Designing a nanobody against a surface-adhesin protein E-like protein

The target is a surface-adhesin protein E-like domain-containing protein from a Betaproteobacteria bacterium: MKRLIPAVLLLAALNAHADFVRYHEDDEMVSYLDAASITRAGSEARMWTIDDYRQTQTDIPNKPYRSVKSYWIFDCVKRLSDVMTALYYIEGMARGESIHAGTVELRQWDPVTPGTVGELAFKAACAKPAAARPAGAKSAGPPRGAQ

The starting nanobody, numbered sequentially along its chain, is: QVQLQESGGGLVQAGGSLRLSCAASGGISSRDPMAWFRQAPGKAREFAAGILSLFGLTDYEDSVKGRFTISRDNAKNTMYLQMNSLKPEDTAVYYCAAPAEIPLSISRNEKFYAYWGKGTQVTVSS

Predicted complex (target, then binder):
């Protein structure tokens, strides 16, 4: 649920919007994950990431972009990953308008290869859930559903 | 385990055409980006063309743009490079490459590619 917040809460919301954790950096880009976006359902995990490019990318005709915000799904038991959505942004850190987007409806799982950057994202998403314990926590039932 | 196999190279007259193929196996998804690099005699290996067919991305080095067309047959997990209007300057060993990591953008830098074919020679005579 994304909502506008009063001025004082806007500073807190800006800090919450900057809740991306750097997990990779190289000569082309810096990659971030949104730990607060991690959800688990059974063996699956889902998470937003941003790839923030150091230079404008031109591999989409007439649509230059500086960042890509992607929604991933992982099978934490079988060690598989797939992209669900990719949003391409003119500005860095997924600021401004998305100028190109793709959503994938049919899963095509790829193995998570050890020693890769993708494995770092997998480990973050598939570690123990970032548990905000609910107030008055009870015996755990499984989460009601995905995301 | 990951294997890339190029084919389709050869000798051709300037102005002619060739179609290169790269068959991928051993864990490379049809959604992974793939690229062609080339190495002319006495030069560094350089990016020629790349494809990430997921979301419609293609990239071409300036000197081949408009003459080369990269494509991919996802069912066969095979990438192609259609090379038209060939020039003597296109003479090179052409390599198929795939990354170990899956960015959602095409890289022109060979260091981000972990898997390489053995290369196929293209010779364009004047």

All structures and binding effects here are a prediction model's estimates, not measurements.

Might the nanobody's R31Y mutant be expected to bind the target more poorly? Result: Yes, far poorer binding is expected. In CDR1, R31 forms a salt bridge with target D82 and lies against target Q108, hydrogen-bonding to it. With tyrosine, the model cannot place the nanobody reliably, perhaps because a neutral ring cannot replace that charge pairing.

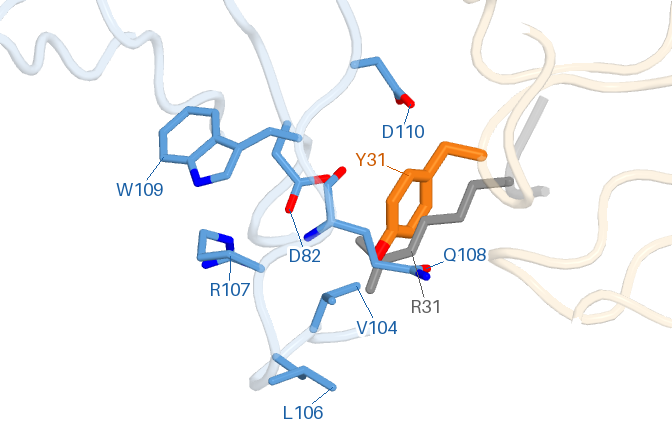
R31Y laid onto the parent's pose near target D82 and Q108, with the old side chain gray, the new one orange and target residues blue. Here and below, any dashes link polar atoms that lie close in one sampled model; only those that persist from model to model count as bonds in the text.

In the computational model, does S105F in the nanobody's CDR3 tighten or loosen the complex? Result: It loosens the complex. Serine rests against target Y53 and hydrogen-bonds to target Q57, D59 and Y65. Phenylalanine touches target E28, Y53 and Q57 but cannot make those bonds, and nanobody F112 loses target D26. This polar spot seems to suit a small side chain.

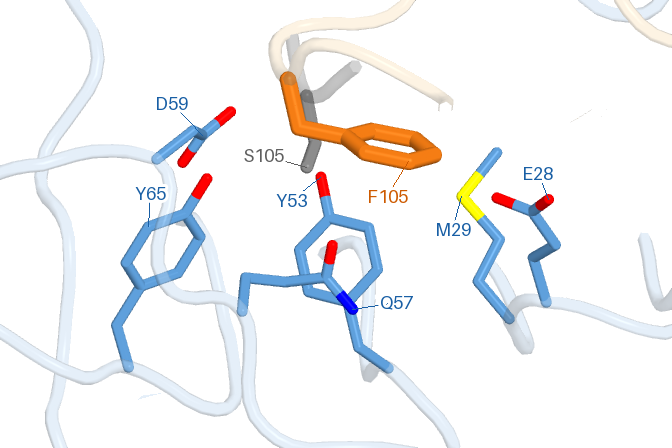
S105F among target E28, Y53, Q57, D59 and Y65.

What's the verdict on R31K together with D32Y, both in CDR1? Result: Favourable: predicted binding improves. Lysine keeps the salt bridge to target D82, adds one to D110, touches V83 and Q108, and bonds to the Q108 backbone. At nanobody position 32, tyrosine rests against target D110, where aspartate had brought like charges together. Nanobody S105 also trades its hydrogen bonds for one to target Y53. Either change could be responsible, and the pair becomes the parent sequence, the best so far and the basis for comparison.

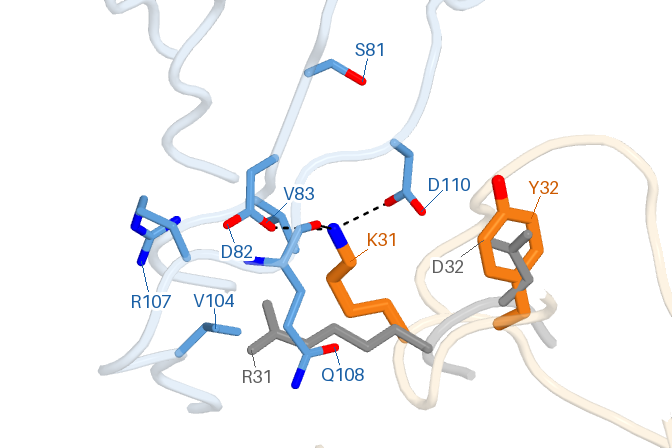
R31K and D32Y beside target D82, V83, Q108 and D110.

In what direction, if any, would K31E move predicted binding? Result: Sharply downward. The nanobody's lysine pairs with target D82 and D110, and glutamate would confront both with their own charge. Repulsion plausibly explains why no dependable complex emerges.

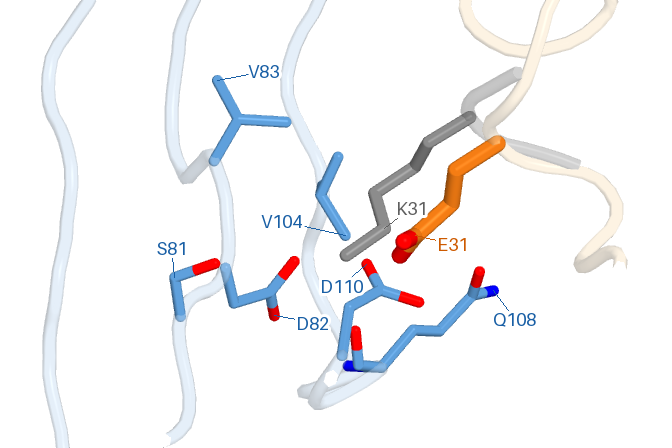
K31E laid onto the parent's pose near target D82 and D110.

Might the K31R mutant be expected to bind more poorly? Result: No; it should bind better. Arginine gives up the salt bridge to target D110 but keeps D82, lies along Q108 and hydrogen-bonds to the L106 backbone, despite the positive R107 nearby. Nanobody L104 also gains contact with target W72. This new parent sequence differs from the start only by D32Y, which isolates that change as beneficial, probably through relief of repulsion with target D110.

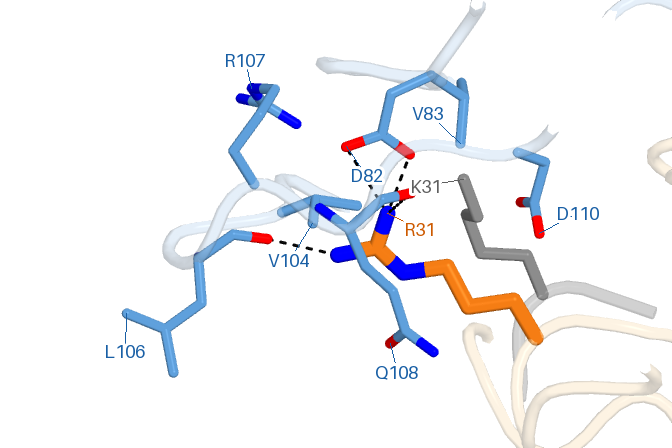
K31R beside target D82, L106, R107 and Q108.

In the model, does G56D in CDR2 tighten or loosen the complex? Result: Neither; the modelled complex is about as stable. Glycine only grazes target D59 and P61, and aspartate only grazes D59, so the position seems peripheral. The parent sequence keeps glycine.

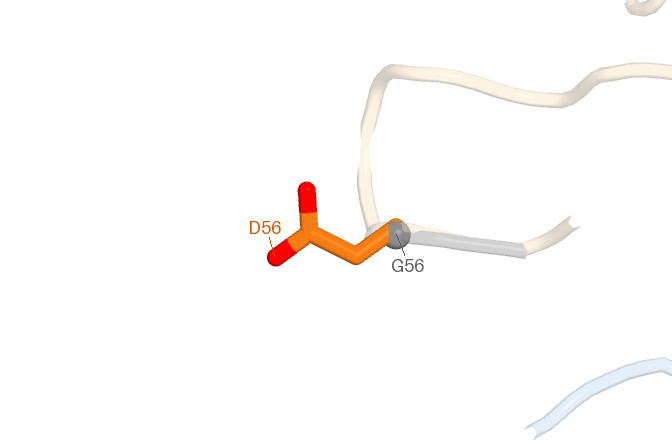
G56D, with no target residue close enough to be drawn.

What's the verdict on R31Q? Result: Unfavourable, with weaker predicted binding. Glutamine still lies against target Q108, but the salt bridge to D82 becomes a hydrogen bond and the link to the L106 backbone disappears. A neutral polar group apparently does only part of arginine's job.

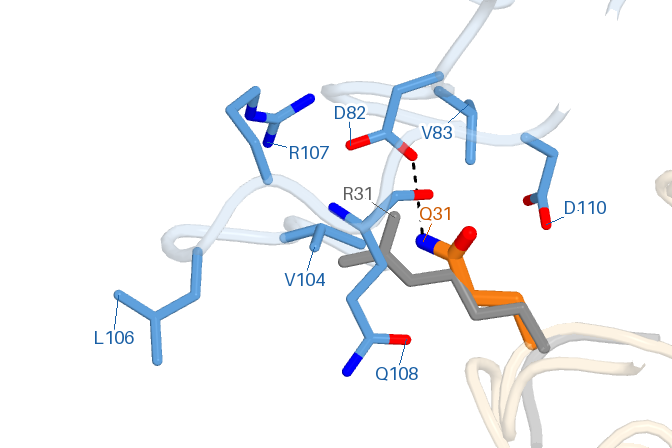
R31Q near target D82, L106 and Q108.

In what direction, if any, would R31D move predicted binding? Result: Steeply downward. Arginine's contacts with target D82, L106 and Q108 give way to a complex the model cannot settle on. As with glutamate, the likely cause is a negative charge facing target D82.

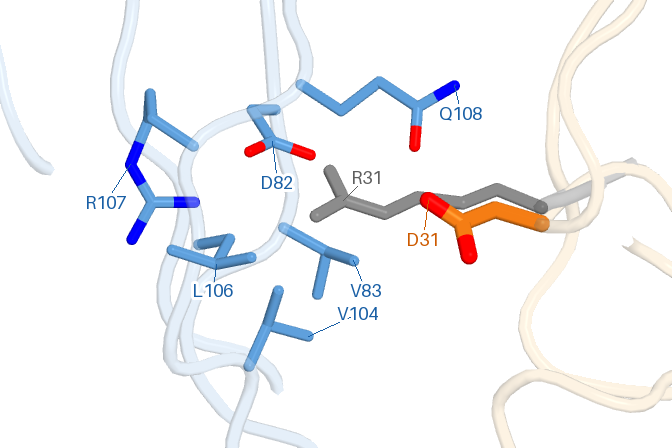
R31D laid onto the parent's pose near target D82, L106 and Q108.

Might the S105L mutant be expected to bind more poorly? Result: Yes, much poorer binding is expected. Leucine keeps contact with target Y53 but lacks the serine hydroxyl, which can bond to target Q57, D59 and Y65, though not in every model. Nanobody F112 also comes away from target D26 and E28. As with phenylalanine, hydrophobic bulk here appears to disturb another part of CDR3.

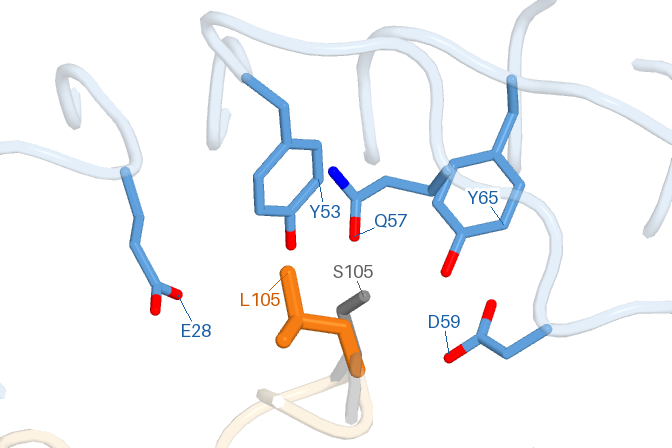
S105L among target Y53, Q57, D59 and Y65.

In the model, does E101D in CDR3 tighten or loosen the complex? Result: It tightens the complex. Both acids touch target T116 and hydrogen-bond to the backbone of V117 and G118, at the start of a helix, where a negative charge is often welcome. Aspartate loses the packing against V117, but nanobody A100 gains a backbone hydrogen bond to target T113. The shorter side chain may draw the loop closer. D101 joins the parent sequence.

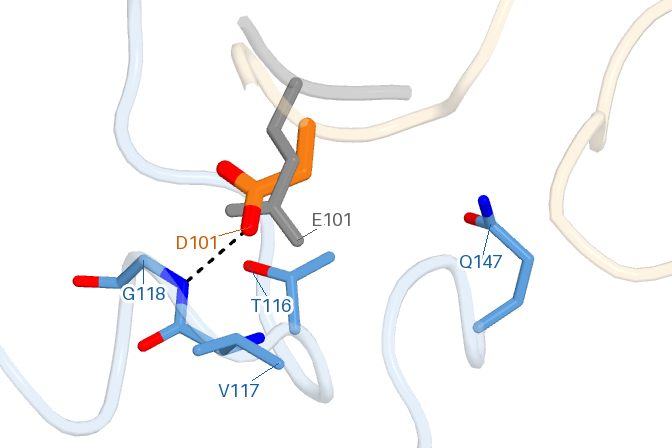
E101D beside target T116, V117 and G118.

What's the verdict on G27P in CDR1? Result: Neutral. Predicted binding is essentially unchanged. Glycine brushes target D110, whereas proline rests on target P111. Nanobody R31 gains a hydrogen bond to target Q108 as nanobody S29 trades its own for simple contact, and nanobody F55 now meets target Y88. These shifts bring no clear gain, and glycine stays.

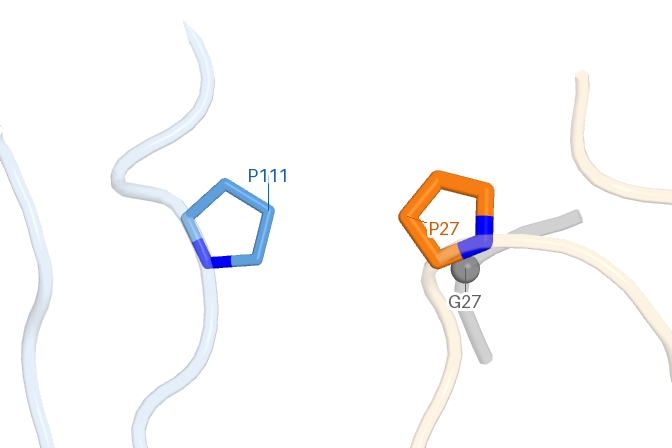
G27P next to target P111.

In what direction, if any, would F55L with L57Y, both in CDR2, move predicted binding? Result: Far downward. Nanobody F55 covers target V83, A86, G102 and V104, with a backbone hydrogen bond to H100, while nanobody L57 sits against target D59, I60 and Y88. The mutant yields no trustworthy binding arrangement. A smaller side chain at 55 or a larger one at 57 could spoil this largely hydrophobic fit, and the two cannot be separated here.

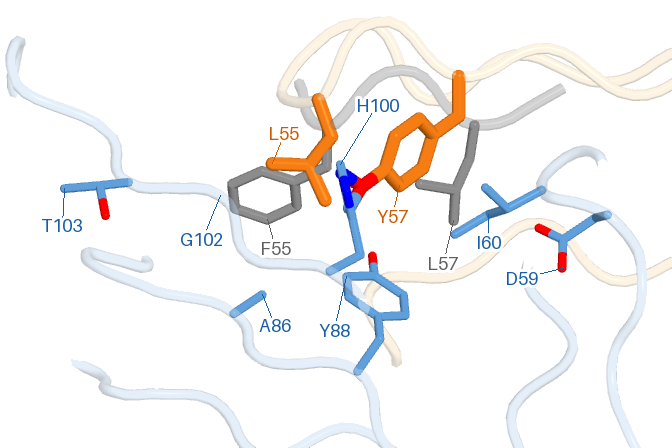
F55L and L57Y near target D59, I60, A86, Y88 and G102.

Might the S29F mutant be expected to bind more poorly? Result: Yes, poorer binding is expected. This CDR1 serine hydrogen-bonds to target Q108 and D110, while phenylalanine finds no lasting partner. Nanobody R31 and Y32 pick up bonds to those target residues, and nanobody I102 reaches target W72, but these apparently do not compensate.

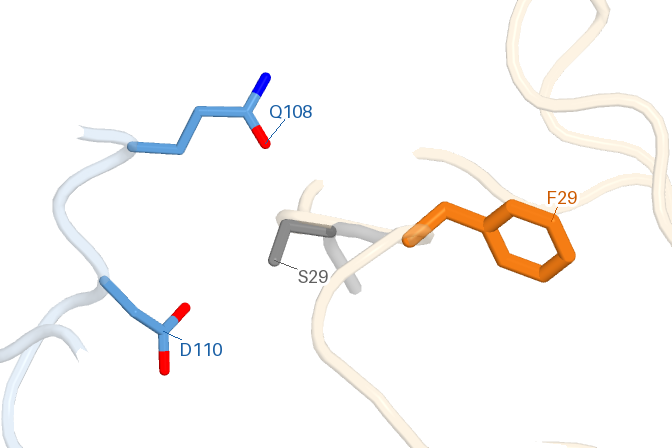
S29F near target Q108 and D110.

In the model, does R31A tighten or loosen the complex? Result: It loosens the complex greatly. Alanine merely skims target V83, giving up arginine's hold on D82, L106 and Q108. Nanobody S29 also loses its bond to target Q108, although nanobody I102 gains contact with target W72. Since alanine adds neither bulk nor repulsion, arginine's own interactions appear to matter.

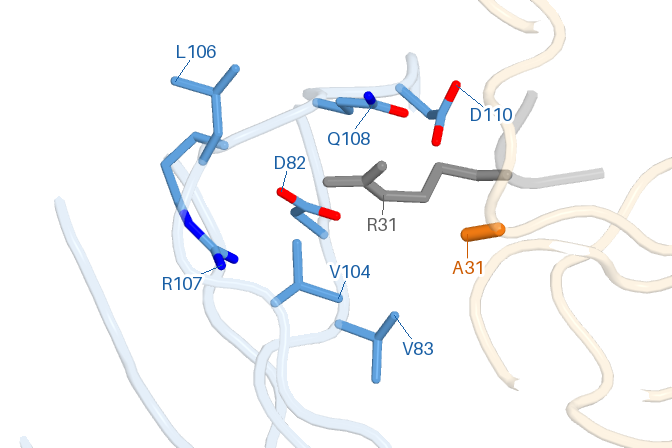
R31A near target D82, V83, L106 and Q108.

What's the verdict on F55L together with Y115R? Result: Unfavourable, with much weaker predicted binding. The model again fails to find a convincing complex. Nanobody Y115, in CDR3, has no persistent target contact, whereas F55 covers the patch around target A86 and V104. F55L is shared with the earlier pair and is the likelier cause, but it is never tested alone, and Y115R could affect the loop's shape.

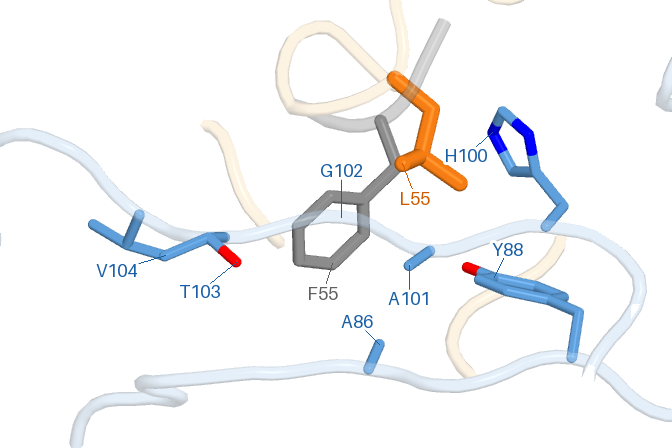
F55L near target A86, H100, G102 and V104.

In what direction, if any, would I102P with S107N, both in CDR3, move predicted binding? Result: Strongly downward. Isoleucine rests against target D110, while proline hardly reaches D110 or W72. Serine hydrogen-bonds to target E28, while asparagine only leans on it. The hydrogen bond to target Q108 also passes from nanobody S29 to R31. Proline may distort the loop, or the lost bond to E28 may matter; neither change can be singled out.

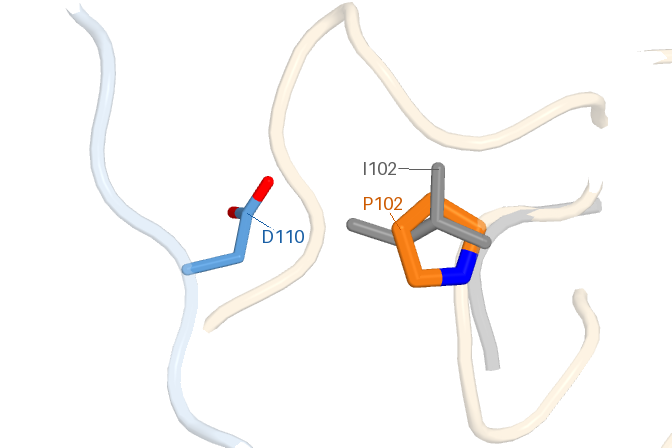
I102P near target D110.

The best design carries D32Y and E101D. It is predicted to bind far better than the start, with a confidently modelled interface: QVQLQESGGGLVQAGGSLRLSCAASGGISSRYPMAWFRQAPGKAREFAAGILSLFGLTDYEDSVKGRFTISRDNAKNTMYLQMNSLKPEDTAVYYCAAPADIPLSISRNEKFYAYWGKGTQVTVSS

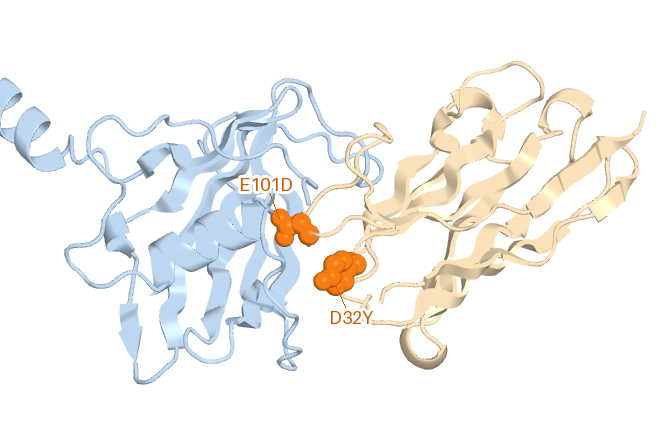
The final complex, with the target pale blue, the nanobody pale orange and the side chains that differ from the start as orange spheres.

So what does this target want? In CDR1, the predictions favor a positive side chain at 31 facing target D82, with arginine ahead of lysine. Glutamine is predicted to weaken binding, and alanine, tyrosine or an acid much more so. Near target Q108 and D110, they favor serine over phenylalanine at nanobody position 29, and tyrosine over aspartate at 32.

In CDR2, they favor keeping F55 and L57 on the largely hydrophobic surface of target I60, V83, A86, Y88 and V104, though the evidence comes from paired changes. In CDR3, they favor the short acid D101 against the backbone of target V117 and G118, and the small, polar S105 beside target Y53, where hydrophobic bulk is best avoided. I102 and S107 are best kept, again on paired evidence. Nanobody L104, I106, K111 and F112 also contact the target but remain untested, while the substitutions tried at nanobody positions 27 and 56 make little predicted difference.